# Mutating a minibinder against a Paenibacillus cell division protein

Target, a cell division protein from Paenibacillus: MMRSRKKSARRSQGPATLISQGSQVEGKLICESDLRIDGQFQGDIESTGEVTIGELAVARSNITAKEVFIAGKVYGDVAAEERLTITRTGQMYGDVVASSLIIMEGGVLNGASRMEHQASSGNSGTASDARHLPQPEAG

Starting binder, 65 residues: SRQRMRLSIKMKAKNPEEAEKKAKEFVDEIKRNFLKRPAKHTRITADIEKKGNEVKADMKMEAED

Predicted complex (target, then binder):
């Protein structure tokens, strides 16, 4: 029974993984639900829900979604209707337009941000972790 | 309650065999993820076109609760 353990991460708790680790894909994604990327993707991503970029993912993408969660690396612009969250492992290089921006301690945003409504408290979390600023991939 | 996903992708590799393998793996992954949804009228179409070391895949997936 699943109750005593949580080993089934692959079928788990969030949106199903769309692009697995190890895959490299270029193209356009349009989705009317939540989605999760754990591999490498290049190209446009559009969702009416939330988009999650997993810890090991690299997305060279312009992302448009209701909410965006970044735990991996994003090179490109993000438009989040409601909220962009950069987790402690997340790194984003590009411009942001969002109603709310959350950067957790350790997260990196390197680019301009513009708020459509009530703005987050800016990039203060990024500044506090600048000492170990993740290096962009040599790409 | 409709669930729709559309994907238009291109894949490039060093040789045609590698490109085809990557495209098949991608299509299979997407199908598996989509089929995890609780749905009854699932429709999945995938068109794969190979041109040398490049593969194009167009997928449309729809399901109803």
């Amino acid at each position: 029974m699943m109750r005593s353990r949580k080993k089934s991460a692959r079928r788990s708790q969030g949106p199903a993984t769309l692009i697995s680790q190890g895959s490299q894909v270029e193209g356009k994604l349009i989705c009317e639900s939540d989605l999760r990327i754990d591999g490498q993707f290049q190209g446009d991503i559009e969702s009416t829900g939330e988009v999650t970029i997993g810890e090991l993912a690299v997305a060279r993408s312009n992302i448009t979604a209701k909410e965006v969660f970044i735990a991996g690396k994003v090179y490109g612009d993000v438009a989040a209707e409601e909220r962009l969250t950069i987790t402690r492992t997340g790194q984003m290089y590009g411009d942001v337009v969002a109603s709310s921006l959350i950067i957790m301690e350790g997260g990196v945003l390197n680019g301009a941000s513009r708020m459509e409504h009530q703005a987050s408290s800016g990039n203060s979390g990024t500044a506090s972790d600048a000492r170990h600023l993740p290096q962009p991939e040599a790409g | 309650s409709r669930q729709r996903m559309r994907l238009s992708i291109k894949m490039k590799a060093k040789n045609p065999e590698e490109a085809e393998k990557k495209a098949k793996e991608f299509v299979d992954e997407i199908k598996r993820n989509f089929l995890k949804r609780p749905a009854k009228h699932t429709r999945i179409t995938a068109d794969i076109e190979k041109k040398g070391n490049e593969v194009k895949a167009d997928m449309k997936m729809e399901a109803e609760d």

The site lay along the edge of a target β-strand. The binder's first strand paired with it, R4, R6, S8 and K10 making backbone hydrogen bonds to target E32, I30, K28 and E26, respectively. The intervening side chains pointed to the other face of the sheet, where binder M5 met target L18 and C31, L7 met L29, and I9 met V25 and G27.

The binder's first helix lay alongside, with F26 against target V25 and I30 against target L18. Its E29 and N33 hydrogen-bonded to the target loop spanning T17 to S20, and binder loop residue R37 reached target S33.

All structures and outcomes here were computed by a predictive model rather than measured, and real binding may differ. Mutated positions always belong to the binder, and the parent sequence means the best design at that point.

## 1. Positions 4 and 30

R to H at position 4, with I to S at position 30, was predicted to weaken binding. The model could not place this mutant reliably. In the parent sequence, R4 lay against target E32 and I30 against target L18. Histidine is usually uncharged and serine is small and polar, so either mutation could have removed a useful interaction.

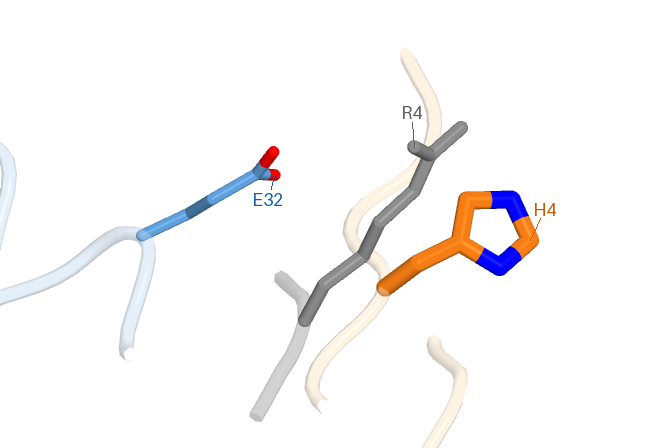
R to H at position 4, overlaid on the parent pose near target E32, with the old side chain gray, the new one orange and target residues blue. The close-ups each come from a single predicted structure, whose polar contacts are dashed; only those that persist from model to model count as bonds in the text.

## 2. Positions 30 and 36

The mutant with I to R at position 30 and K to T at position 36 underperformed in silico. Its placement was uncertain. Of these two helix residues, K36 had no steady target contact, so suspicion fell on putting charged arginine beside nonpolar target L18, although that mutation was not tested alone.

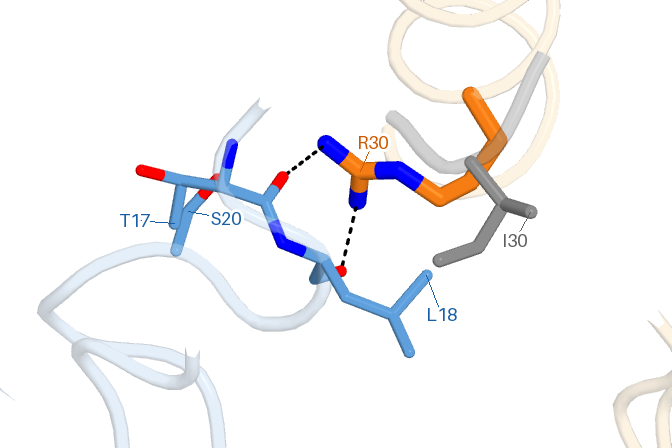
I to R at position 30, with target T17, L18 and S20.

## 3. Position 36

K to Q at position 36 left predicted binding essentially unchanged, and the mutation was not kept. Neither side chain engaged the target steadily, suggesting that this helix position did not need its charge. Elsewhere, binder E29 gained a hydrogen bond to target S23, while R37 lost its bond to target S33.

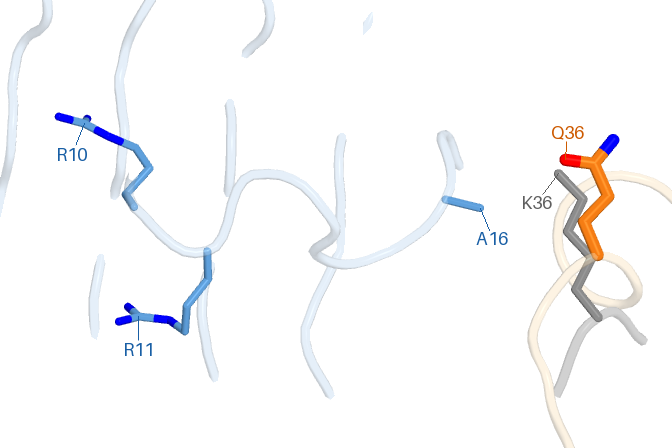
K to Q at position 36, with target R10, R11 and A16.

## 4. Position 29

E to K at position 29 was expected to reduce affinity. The glutamate had hydrogen-bonded to both the backbone and side chain of target S20. Lysine's side chain donates hydrogen bonds but cannot accept them, which may explain the result, though no dependable structure emerged to support this.

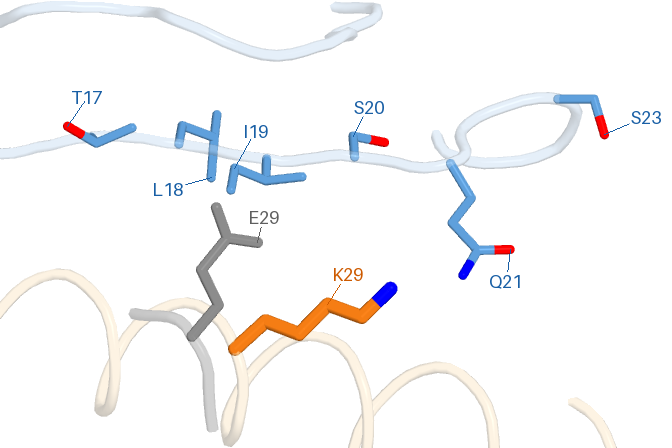
E to K at position 29, with target T17 through Q21 and S23.

## 5. Position 11

With M to F at position 11, the modelled interaction was about as strong as before, and the parent sequence stayed. This first-strand methionine had made no consistent target contact. The mutant's binding arrangement was unresolved, however, so the result was weak evidence that an aromatic ring fitted there.

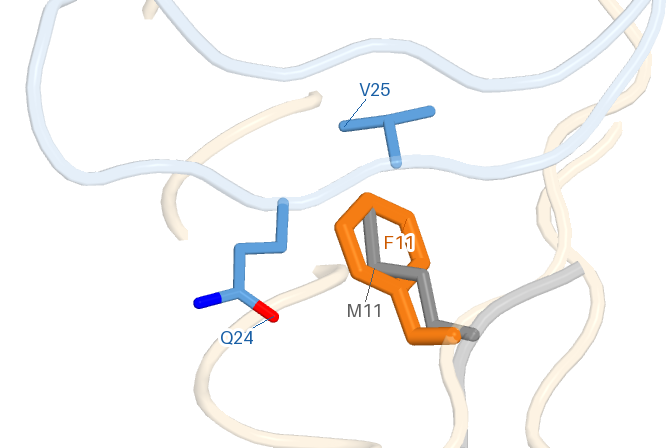
M to F at position 11, overlaid on the parent pose, with target Q24 and V25.

## 6. Positions 4 and 37

Combining R to E at position 4 with R to N at position 37 made binding less likely, by the model. No trustworthy complex was obtained. Glutamate may have been repelled by target E32, and the shorter asparagine may have missed target S33, which R37 had hydrogen-bonded. The two effects could not be separated.

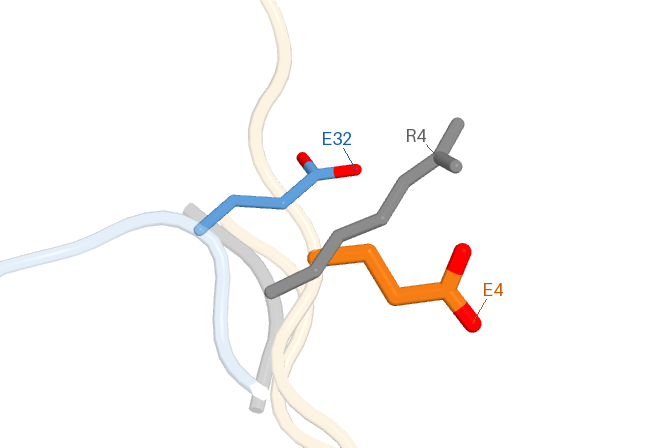
R to E at position 4, with target E32.

## 7. Position 29

The modelled interaction got weaker with R in place of glutamate, the mutation E to R at position 29. As with lysine, the binder could not be positioned with confidence. Both positive replacements had now fared poorly on their own, suggesting that the target loop around S20 preferred a hydrogen-bond acceptor.

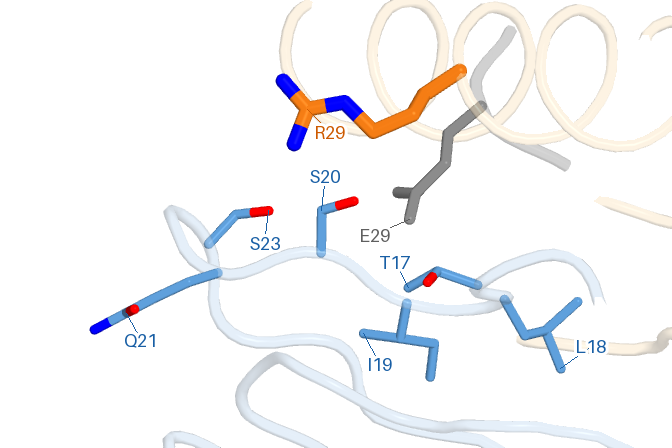
E to R at position 29, with target T17 through Q21 and S23.

## 8. Position 8

S to Q at position 8 was predicted to strengthen binding, and this mutant became the parent sequence. Both residues made the same backbone hydrogen bond with target K28, so the contacts did not explain the gain. Glutamine's longer side chain may simply have suited this paired strand better.

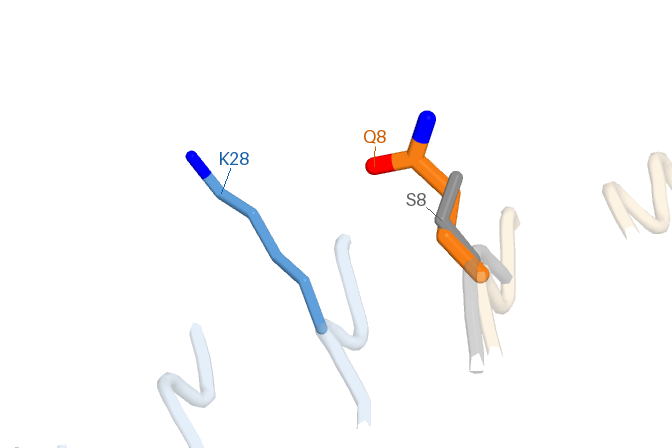
S to Q at position 8, with target K28.

## 9. Positions 5 and 10

M to I at position 5, together with K to P at position 10, underperformed the new parent sequence in silico. The mutant had no reliable docking arrangement. M5 had touched target L18 and C31, while K10 had made a backbone hydrogen bond and a salt bridge with target E26. Proline lacks both a backbone NH and a charge, and fits β-strands poorly, making it the likelier cause.

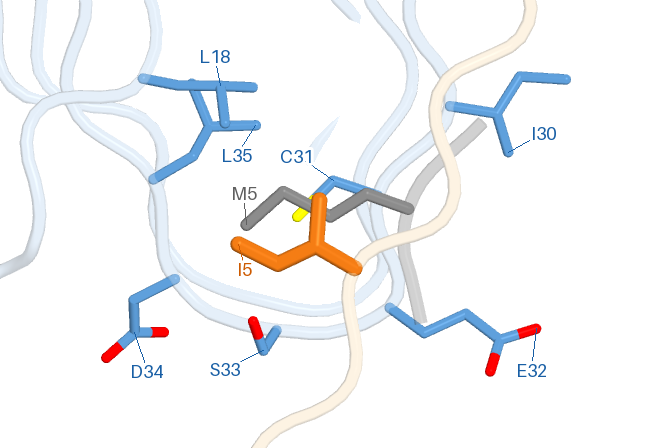
M to I at position 5, with target L18 and I30 through L35.

## 10. Positions 5 and 26

M to I at position 5, this time with F to I at position 26, was expected to enhance affinity greatly. Both mutations were carried forward.

The new residues kept the old partners: strand residue I5 sat against target L18 and C31, and helix residue I26 against target V25. Binder L7 now also reached target F41, and E29 rested against target S20. β-branched isoleucine favors strands, and removing the bulky ring may have let the helix and strand settle more snugly. Neither mutation could take sole credit, but the result added to the case against proline in mutant 9.

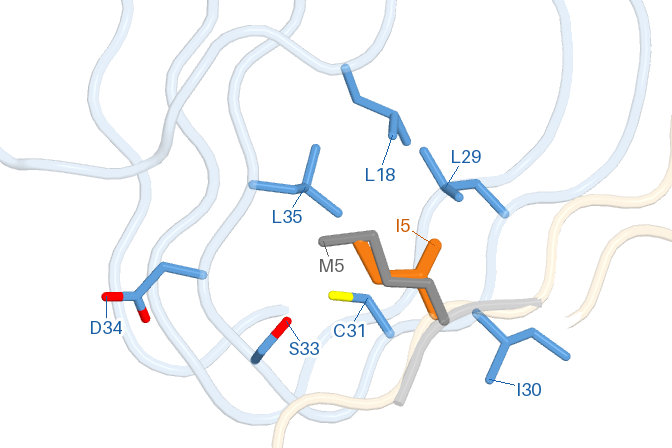
M to I at position 5, with target residues including L18, L29, C31 and L35.

## 11. Positions 29 and 33

E to Q at position 29 and N to Q at position 33 made little difference to predicted affinity and were not retained. Q29 hydrogen-bonded to target S23 but no longer to S20. Q33 touched target L18 and S20 without asparagine's hydrogen bonds. Binder I26 left target V25, and R37 traded its backbone partner, target D34, for contact with A16. Neutral amides thus seemed tolerable, and the individual bonds to S20 dispensable.

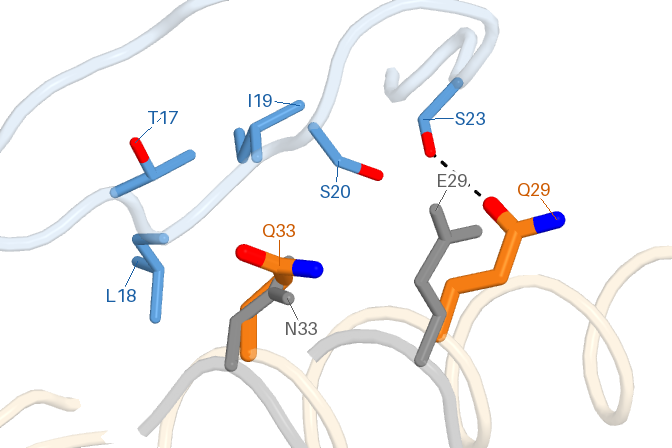
N to Q at position 33 and E to Q at position 29, with target T17 through S20 and S23.

## 12. Positions 30 and 37

With I to L at position 30 and R to M at position 37, the modelled interaction became much weaker. L30 only grazed target L18 and I19, where isoleucine had rested on L18. M37 touched target A16 and L18 but lost arginine's hydrogen bond to the D34 backbone. Binder I26 also lost contact with target V25, and E29 lost packing and a hydrogen bond with target S20. Leucine's different branching may have unseated the helix, though the loop mutation could have contributed.

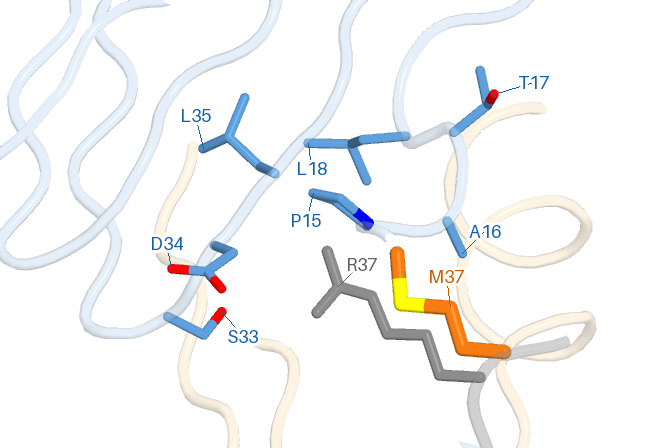
R to M at position 37, with target P15 through L18 and S33 through L35.

## 13. Positions 4 and 33

The mutant carrying R to I at position 4 and N to T at position 33 was far less likely to bind, by the model. I4 kept the backbone bond and packing with target E32 but lost the salt bridge. T33 merely brushed target T17, L18 and S20, giving up hydrogen bonds to the last two, and binder E29 no longer rested on S20. Threonine may have been too short, since glutamine in mutant 11 had lost the same bonds yet stayed in contact.

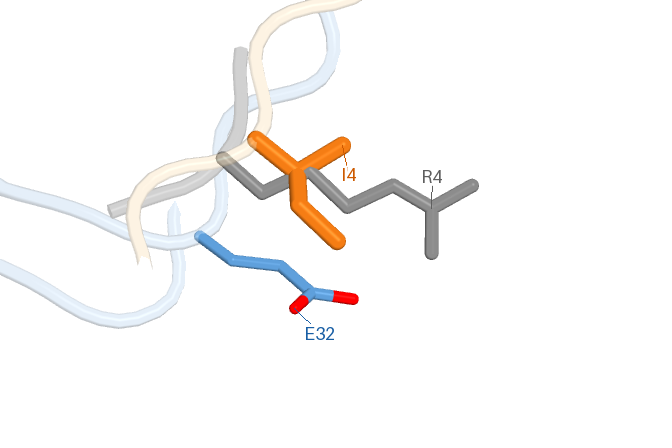
R to I at position 4, with target E32.

## 14. Positions 4 and 9

R to Y at position 4, paired with I to M at position 9, outperformed the parent sequence in silico, and both mutations were adopted. Y4 kept the backbone bond and packing with target E32, so the lost salt bridge appeared unnecessary. M9 touched target V25 as isoleucine had, while binder L7 gained contact with V25 and I26 lost it. The flat ring against E32, repacking around flexible methionine, or both could have helped.

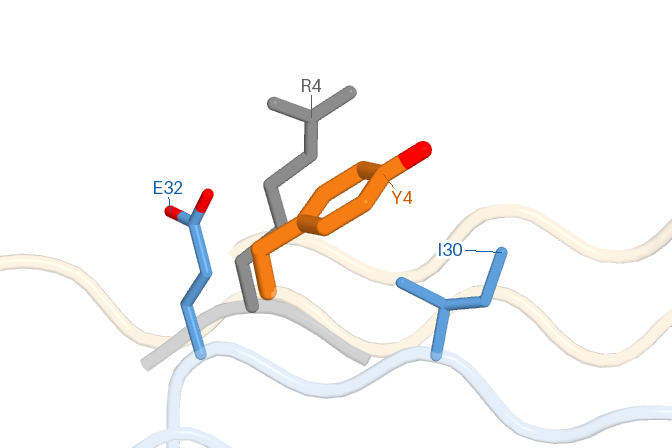
R to Y at position 4, with target I30 and E32.

## 15. Positions 3 and 4

Q to K at position 3, with the reversion Y to R at position 4, was expected to reduce affinity. K3 still touched target S33, and R4 still paired with target E32, though without its earlier salt bridge. Binder E29 and R37 lost their bonds to the target backbone at S20 and D34, and R37 picked up target A16. The result was consistent with a preference for tyrosine, but lysine could equally have been responsible.

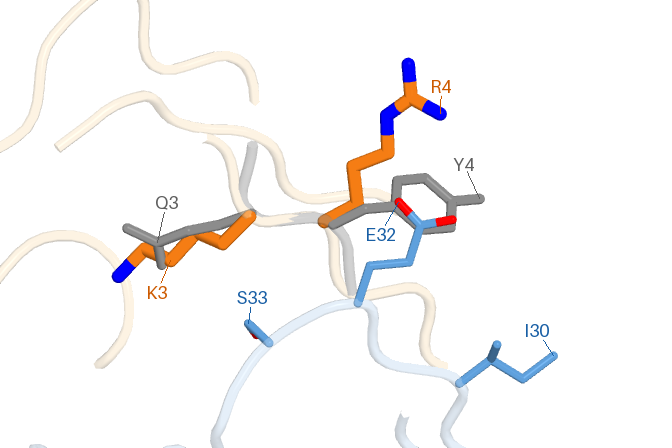
Y to R at position 4 and Q to K at position 3, with target I30, E32 and S33.

## 16. Position 6

R to K at position 6 was predicted to weaken binding. The charge and the backbone bond to target I30 were preserved, yet binder L7 lost contact with target V25, and E29 lost its bond to the target S20 backbone. Arginine's longer, flat-ended side chain may have helped seat the strand, but its own contacts offered no explanation.

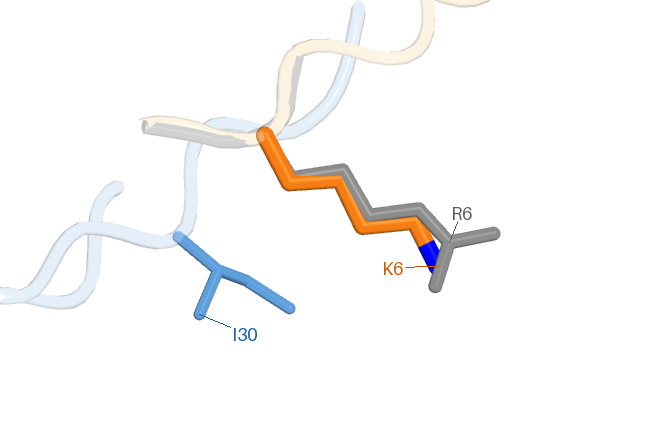
R to K at position 6, with target I30.

## 17. Positions 37 and 44

The modelled interaction got weaker with R to M at position 37 and I to V at position 44. M37 lay against target A16 but could not replace arginine's hydrogen bond to the D34 backbone. Position 44, on the second strand, had no steady target contact with either residue. The lost bond was the simplest explanation, although valine might have affected the binder's own fold.

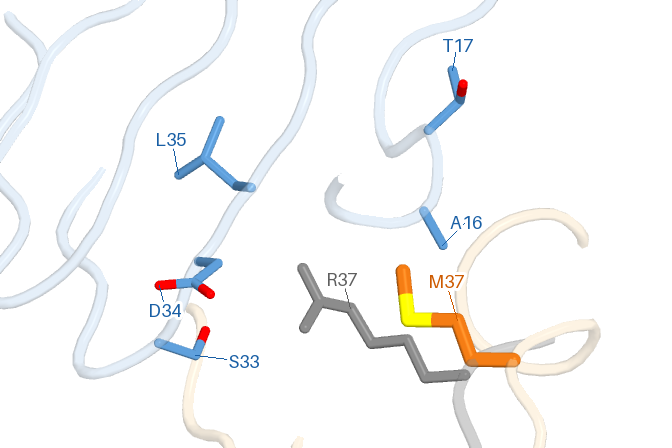
R to M at position 37, with target A16, T17 and S33 through L35.

## The resulting design

Mutant 14 was the best overall, with much stronger predicted binding than the starting binder. It carried R to Y at position 4, M to I at position 5, S to Q at position 8, I to M at position 9 and F to I at position 26, and its interface was modelled with confidence.

Final binder: SRQYIRLQMKMKAKNPEEAEKKAKEIVDEIKRNFLKRPAKHTRITADIEKKGNEVKADMKMEAED

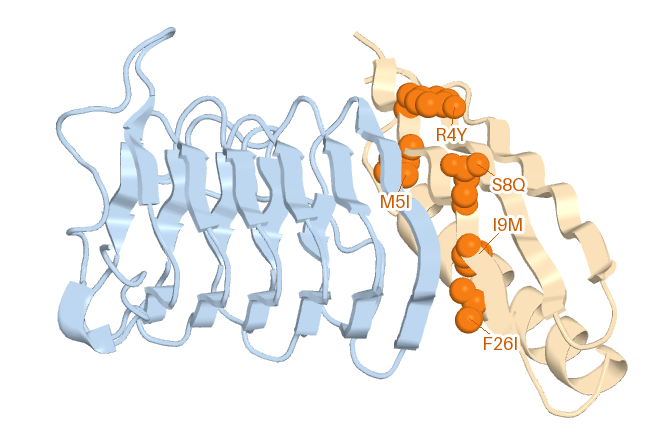
The final complex, with the target pale blue, the binder pale orange and side chains that differ from the start as orange spheres.

## What this target wanted from a binder

The predictions favored an unbroken strand whose positions 4, 6, 8 and 10 paired with target E32, I30, K28 and E26. Side chains mattered even at these backbone-bonded positions: glutamine beat serine at 8, and arginine beat lysine at 6. The best design also laid Y4 against target E32 and formed a salt bridge from K10 to target E26. On the other face, nonpolar I5, L7 and M9 covered target L18, C31, L29, F41 and V25.

In the helix, the predictions favored isoleucine at 30 against target L18, a hydrogen-bond acceptor at 29, and an amide at 33 long enough to reach the target loop. Isoleucine at 26 was supported only jointly with I5. Arginine at 37, bonding to the target D34 backbone, appeared worth keeping.

The clearest thing to avoid was positive charge at 29. Paired mutations also argued, less directly, against proline at 10, glutamate at 4, threonine at 33, and replacing binder I30 or R37, even when the swap looked as mild as isoleucine to leucine.